# Mutational analysis of a nanobody designed against a DUF6455 protein

The target is a DUF6455 domain-containing protein from *Pseudooceanicola*.

Target sequence: MRTLGDTNTHVFLLKRMARATGADLSPMEEAAWSAAVTRCRSCACPGLCEAKLETAERTGDGMSEAPGFCENRDLLRSLRP

Starting nanobody (VHH), numbered sequentially along the chain: QVQLVESGGGSVQAGGSLRLSCAASGYTDGIVLVAWFRQAPGKGDERVAVIGTRYGRTNYADSVKGRFTISQDNAKNTVYLQMNSLKPEDTALYYCASFTVLSPYTLKYNWGQGTQVTVSS

The predicted pose of the binder on its target:
Amino acid sequence: MRTLGDTNTHVFLLKRMARATGADLSPMEEAAWSAAVTRCRSCACPGLCEAKLETAERTGDGMSEAPGFCENRDLLRSLRP
Amino acid sequence: QVQLVESGGGSVQAGGSLRLSCAASGYTDGIVLVAWFRQAPGKGDERVAVIGTRYGRTNYADSVKGRFTISQDNAKNTVYLQMNSLKPEDTALYYCASFTVLSPYTLKYNWGQGTQVTVSS
């Protein structure tokens, strides 16, 4: 049995990461979104994720890509215009 | 497993058109998202276009908006990239990638090997 992070927390983190990387979530369909949130809930380092997001949001510079540890890095890259 | 095969690349003069195909085989029922990427020499990969396969929602890179169109033919398990008004800057290896939901917990990423597009001035 895997222990997953809180759903609401990771929905919020995933949405923040999409905004920070410039990913457009509009092509996402329900099954893909649910699977992506579950992947985010499996993250070993949500605190580091939050810290990187806070920095990107404070500076306004965003991120060119999600951090290497992000389980959804490839998905977000596919959604980035 | 999903296998992706790209086709339709080639050489064309600036201003010309090409249509790329991304044909999927294997476990295609679970594919939920297909994207086209390109890699030009000396540059990182660029996402060109993406389509959600159930509802057909699309998004494009700013560099190709108005010139490229992504579409799908679900009966053939094929996604297309129509490329019009081609510029030398569009020269790249174009490849498709798919995301497949295998279970509520599993989202699998697969790539094709790519097809070369060369646009000469």
């Amino acid at each position: 049995m895997r222990t997953l992070g809180d759903t609401n927390t990771h929905v919020f983190l995933l949405k923040r990461m999409a905004r920070a990387t410039g990913a457009d979530l509009s092509p996402m369909e329900e099954a893909a979104w649910s699977a992506a949130v579950t992947r985010c809930r499996s993250c070993a380092c949500p605190g580091l994720c939050e810290a990187k997001l806070e920095t990107a949001e404070r500076t306004g510079d965003g991120m060119s890509e999600a951090p290497g540890f992000c389980e959804n890095r490839d998905l977000l890259r596919s959604l980035r215009p | 497993q999903v296998q992706l095969v790209e086709s339709g690349g080639g050489s064309v003069q600036a201003g010309g058109s090409l249509r790329l195909s991304c044909a999927a085989s294997g476990y295609t029922d679970g594919i939920v998202l297909v994207a086209w990427f390109r890699q030009a020499p000396g540059k990182g990969d660029e996402r060109v276009a993406v389509i959600g396969t159930r509802y057909g929602r699309t998004n494009y890179a700013d560099s190709v908006k108005g010139r490229f169109t992504i579409s799908q033919d679900n009966a053939k398990n094929t996604v297309y990239l129509q490329m019009n008004s081609l510029k030398p800057e569009d020269t790249a290896l174009y490849y498709c990638a798919s995301f497949t939901v295998l279970s509520p917990y599993t989202l699998k990423y697969n790539w094709g090997q790519g097809t070369q597009v060369t646009v000469s001035s």

All structures and binding outcomes below are computational predictions, not measurements.

## 1. G56Q

The predicted affinity for G56Q is essentially unaltered from that of the starting design, which remains the template. In this CDR2 position, glycine and glutamine alike only graze target Glu29. Neighboring binder Tyr55 loses its hydrogen bond to target Glu30, with no evident net cost.

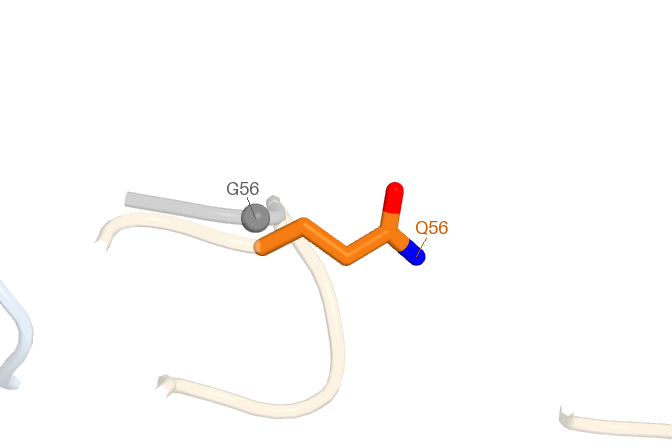
G56Q, with the old residue in gray and the new in orange; target residues, blue in close-ups, are too distant to be drawn here. Throughout, dashed lines are the polar contacts of just the one model drawn; only those that persist from model to model count as bonds in the text.

## 2. V50L, F99L and L107E

Following V50L, F99L and L107E, the complex shows impaired predicted binding, and the template is kept. In the template, CDR2 Val50 rests against target Pro27, CDR3 Phe99 covers target Asp74, Leu75 and Ser78, and CDR3 Leu107 meets target Arg39 through packing and a backbone hydrogen bond. The variant cannot be placed reliably on the target, and no single mutation can be blamed.

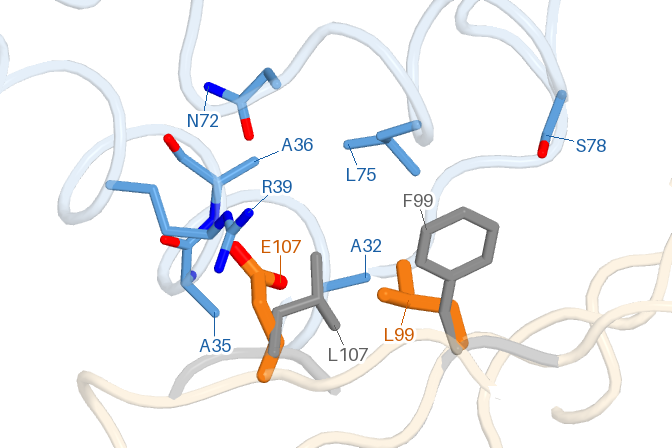
L107E and F99L, overlaid on the template's pose near target Ala35, Arg39, Leu75 and Ser78.

## 3. Y55V and V101L

It seems that Y55V and V101L, when placed in the template, are favorable to predicted binding, and both are carried forward. CDR2 Val55 keeps the tyrosine's packing and backbone hydrogen bond with target Glu29 but gives up its contacts with target Glu30. CDR3 Leu101 lies against target Ala31, as the valine does.

Binder Arg54 gains packing with target Glu29, while binder Phe99 loses it with target Ser78. The Glu30 contacts appear dispensable, but either mutation could account for the gain.

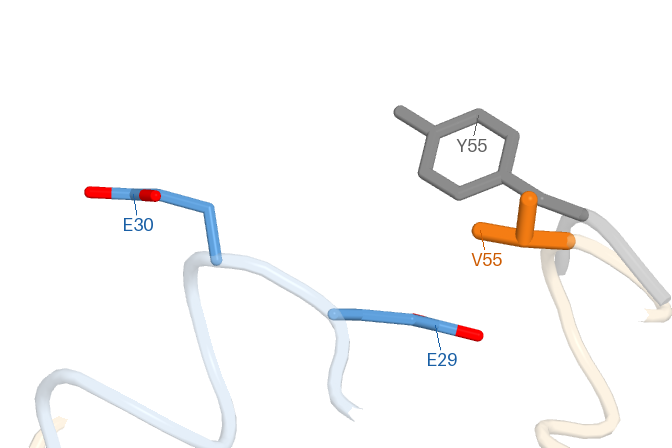
Y55V beside target Glu29 and Glu30.

## 4. N59P

As for N59P, the binder is predicted to bind about as well as before, and the mutation is not retained. CDR2 Asn59 touches and hydrogen-bonds to target Asp24. Proline cannot donate that bond, but it keeps the packing and also reaches target Pro27, as does binder Val55. The added nonpolar contact may offset the lost bond.

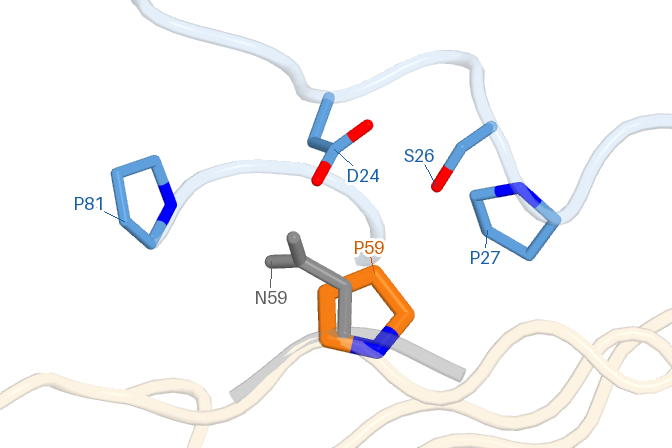
N59P among target Asp24, Ser26, Pro27 and Pro81.

## 5. L33Y, F99R and Y109E

Once L33Y, F99R and Y109E are introduced, the nanobody is predicted to become a far weaker binder, so the template stands. Beforehand, CDR1 Leu33 contacts target Pro27 and Leu79, binder Phe99 contacts target Asp74 and Leu75, and CDR3 Tyr109 leans on that same aspartate. The variant has no dependable binding mode. A charged arginine beside nonpolar target Leu75 is a plausible liability, although its effect is not isolated.

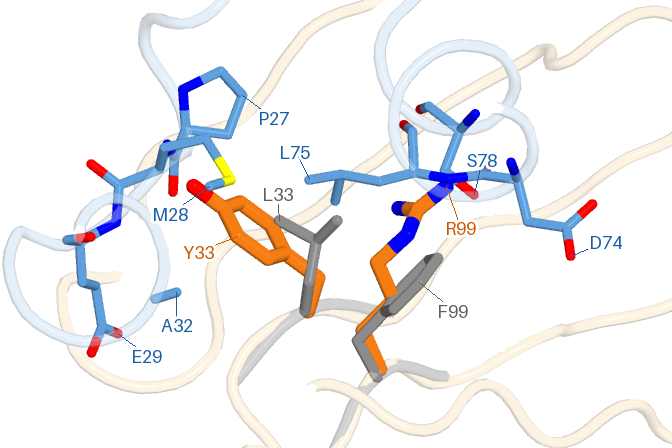
L33Y and F99R, overlaid on the template's pose near target Pro27, Glu29, Asp74, Leu75 and Ser78.

## 6. V50T

With V50T, predicted binding comes out weaker than for the template, which keeps Val50. Threonine is similar in shape but replaces a methyl group with a hydroxyl. It trades packing against target Pro27 for a hydrogen bond to the backbone of target Ser78, while framework Arg47 loses its own bond to that backbone. The new bond thus seems merely to replace an existing one, at the price of a hydrophobic contact.

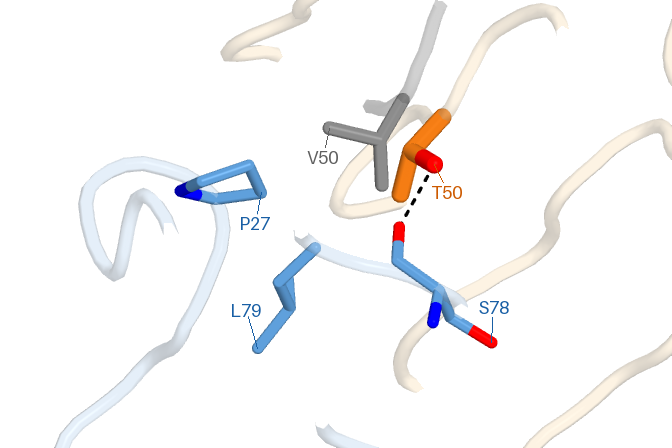
V50T with target Pro27, Ser78 and Leu79.

## 7. V50E

The predicted affinity for V50E is severely compromised, and the variant is set aside. Valine offers target Pro27 a nonpolar surface, whereas glutamate yields no trustworthy complex. Burying a carboxylate there is probably costly, which fits the milder setback with polar but uncharged threonine.

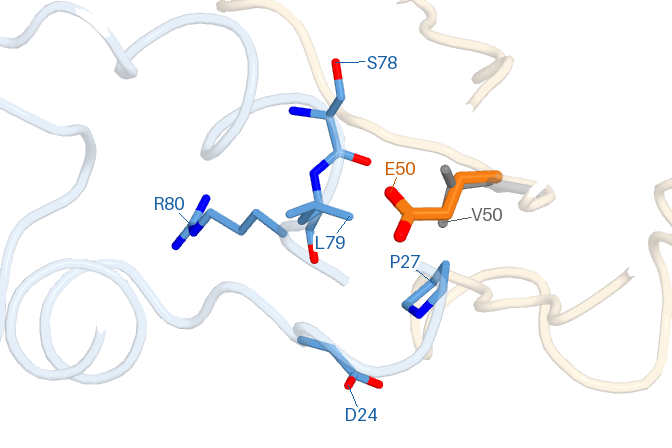
V50E, overlaid on the template's pose near target Asp24, Pro27, Ser78, Leu79 and Arg80.

## 8. Y109E

Following Y109E, the complex shows improved predicted binding, and this variant becomes the template. Tyrosine's packing against target Asp74 gives way to a salt bridge with target Arg39, though the glutamate also sits near the like charge of Asp74. Binder Val55, Phe99 and Trp111 gain contact with target Pro27, Ser78 and Asp74, respectively, while binder Tyr105 and Leu107 lose contact with target Thr38 and Ala35.

The salt bridge and new packing apparently outweigh the repulsion and the losses. By inference, the decline in variant 5 involves L33Y, F99R or both.

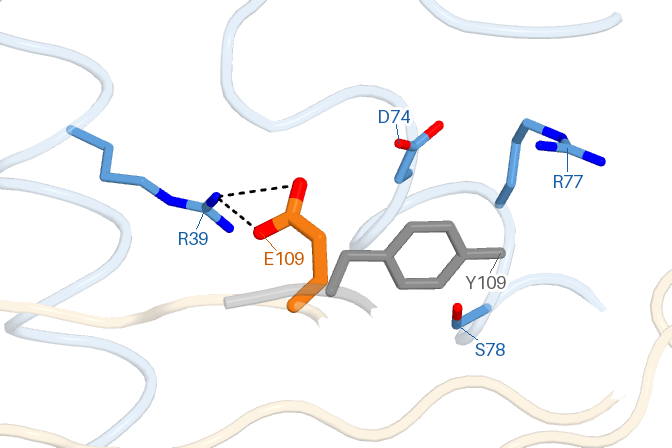
Y109E with target Arg39, Asp74, Arg77 and Ser78.

## 9. T58I

It seems that T58I, when placed in the template, is highly unfavorable to predicted binding, and it is dropped. CDR2 Thr58 has no persistent contact with the target, yet the isoleucine variant cannot be positioned with confidence. The contacts do not explain this result.

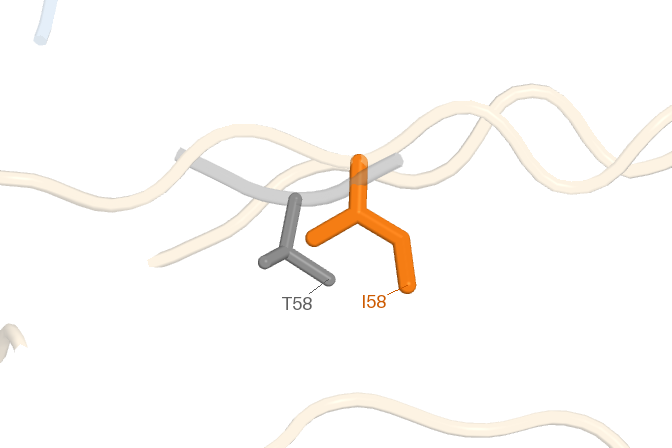
T58I, with no target residue near enough to be drawn.

## 10. L33W and V50Y

As for L33W with V50Y, the binder ends up binding far worse in the prediction, and neither is kept. Binder Leu33 sits against target Pro27 and Leu79, while binder Val50 now only brushes target Pro27 and Ser78. No reliable arrangement emerges for the variant. The large aromatic rings may overcrowd this patch, singly or together.

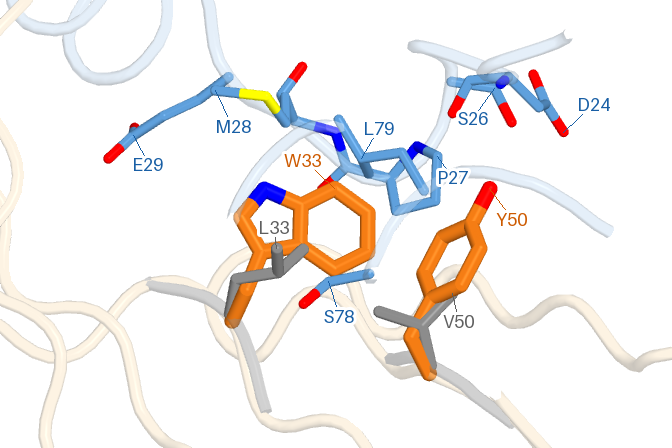
L33W and V50Y, overlaid on the template's pose near target Pro27, Met28, Glu29, Ser78 and Leu79.

## 11. A35G

Once A35G is introduced, the nanobody is expected to be a much weaker binder, and the template is unchanged. Binder Ala35, in CDR1, touches target Ser78, whereas the glycine variant has no well-defined placement. Removing the methyl group takes away packing surface and frees the backbone, either of which could contribute.

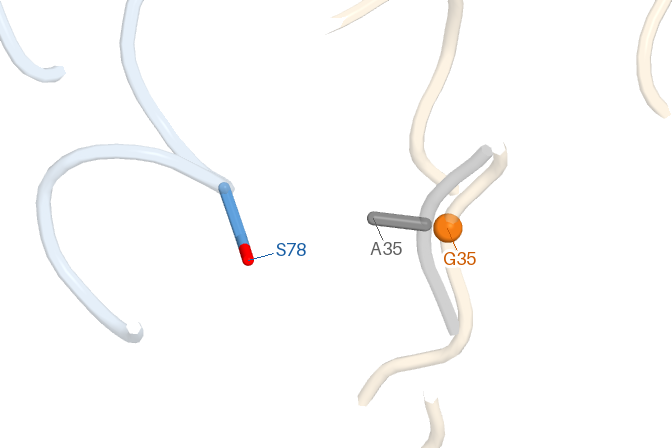
A35G, overlaid on the template's pose beside target Ser78.

## 12. F99W, T106N and E109R

With F99W, T106N and E109R, predicted binding comes out stronger than for the template, and all three CDR3 mutations are adopted. Trp99 preserves the contacts with target Asp74, Leu75 and Ser78 and adds a hydrogen bond to that serine. Binder Asn106, like the threonine, only skims target Ala35. Binder Arg109 gives up the salt bridge to target Arg39 but lies against target Asp74 and pairs with its charge.

Binder Tyr105 regains target Thr38, while binder Ala35 and Trp111 lose their contacts with target Ser78 and Asp74, respectively. Turning repulsion into attraction at Asp74 is a plausible source of the gain, but the mutations are not separated here.

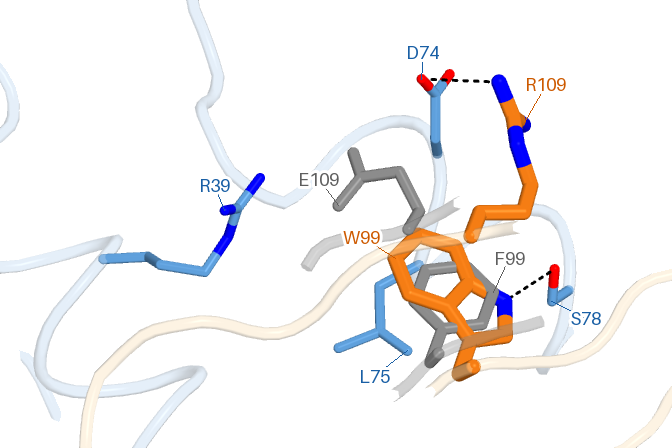
F99W and E109R with target Arg39, Asp74, Leu75 and Ser78.

## 13. W99L, L101I and L107D

The predicted affinity for W99L, L101I and L107D together is greatly compromised, so the template is retained. Of the tryptophan's partners, binder Leu99 reaches only target Leu75. Binder Ile101 merely grazes target Ala31 and Ala35, where leucine rests against Ala31. Binder Asp107 loses its predecessor's contact with target Leu75 and finds no lasting substitute.

The nanobody shifts, with CDR1 losing contacts to target Pro27, Glu29 and Leu79 as CDR2 gains them at Pro27 and Glu29. Thinner hydrophobic packing across CDR3 is a likely cause of the decline.

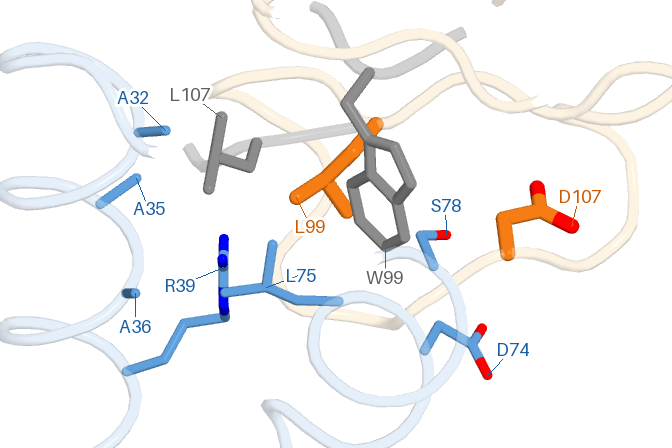
W99L and L107D near target Ala35, Arg39, Asp74, Leu75 and Ser78.

## 14. W99F

Following W99F, the modeled complex shows improved binding, and this reversion enters the template. Phenylalanine still spans target Asp74, Leu75 and Ser78, without the hydrogen bond to the serine. Binder Val50 gains contact with target Pro27, and the backbones of binder Thr53 and Arg54 bond to target Glu29. Binder Val32 loses contact with that glutamate, and binder Leu33 with target Pro27 and Leu79.

The smaller ring may let the nanobody seat better. The gain in variant 12 therefore probably comes from E109R, T106N or both.

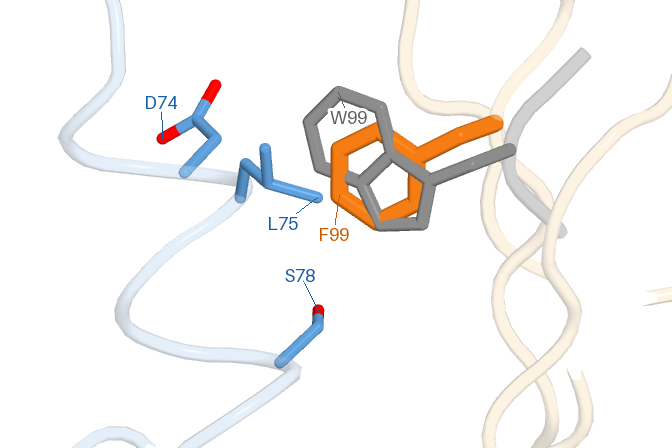
W99F against target Asp74, Leu75 and Ser78.

## 15. R54K

It seems that R54K, when placed in the template, is largely inconsequential for predicted binding, and arginine stays. Either CDR2 residue hydrogen-bonds to target Glu29 through its backbone, which may explain why a swap that preserves charge is tolerated.

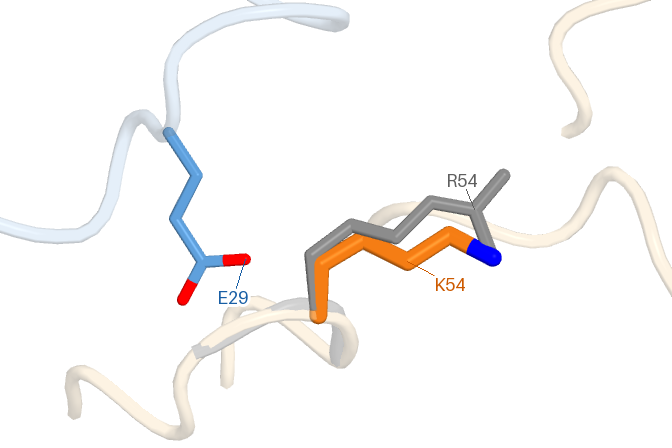
R54K beside target Glu29.

## 16. F99L

As for F99L, the binder is predicted to bind far worse, and the template keeps Phe99. The ring covers target Asp74, Leu75 and Ser78, whereas leucine leaves the binding mode unresolved. Hydrophobicity alone seems insufficient without a broad aromatic face, consistent with variants 2, 5 and 13, which also lack a ring here.

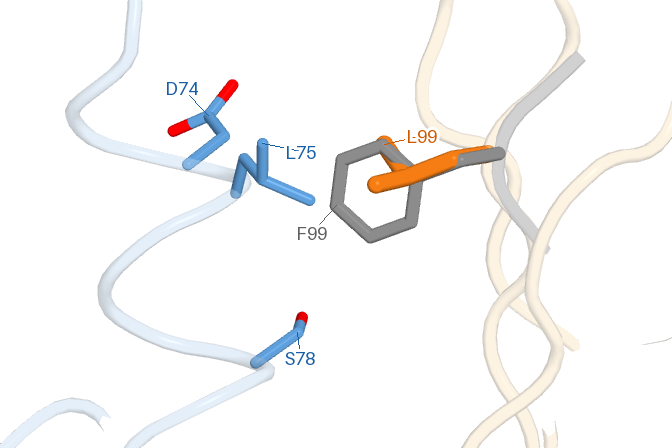
F99L, overlaid on the template's pose near target Asp74, Leu75 and Ser78.

## Final design and target preferences

The best design is variant 14, which carries Y55V, V101L, T106N and Y109R and is predicted to bind far better than the starting nanobody, with a confidently modeled interface.

Final sequence: QVQLVESGGGSVQAGGSLRLSCAASGYTDGIVLVAWFRQAPGKGDERVAVIGTRVGRTNYADSVKGRFTISQDNAKNTVYLQMNSLKPEDTALYYCASFTLLSPYNLKRNWGQGTQVTVSS

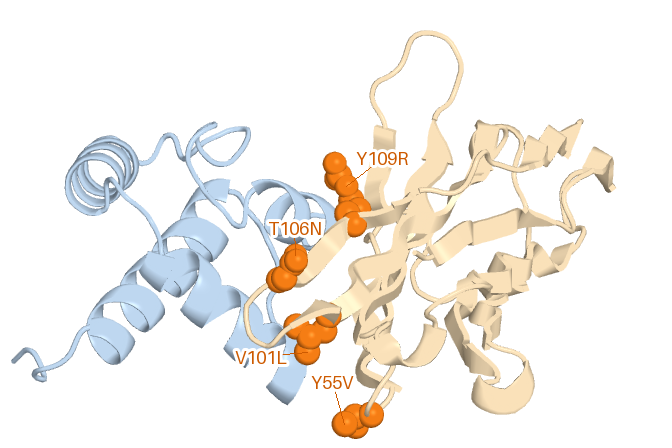
The final complex, with the target in pale blue, the binder in pale orange and the side chains that differ from the start as orange spheres.

The predictions favor an aromatic residue at binder position 99, phenylalanine ahead of tryptophan, over the target helix bearing Asp74, Leu75 and Ser78. They also favor a salt bridge from position 109, either glutamate to target Arg39 or, in the best design, arginine to target Asp74. Framework Phe37, Asp45 and Arg47 engage the target around Arg77 and Ser78, and binder Tyr105 meets target Thr38 and Arg39, although these binder positions are not varied.

In CDR2, the models favor small, nonpolar valine at position 50 against target Pro27. Binder residues 53 to 57 hold target Glu29 largely through backbone hydrogen bonds and tolerate the side-chain changes tried.

The predictions argue against leucine at binder position 99, polar or acidic residues at 50, paired bulky aromatics at 33 and 50, glycine at 35 and isoleucine at 58. A new hydrogen bond to target Ser78, whether from binder Thr50 or Trp99, is not in itself enough to improve predicted binding.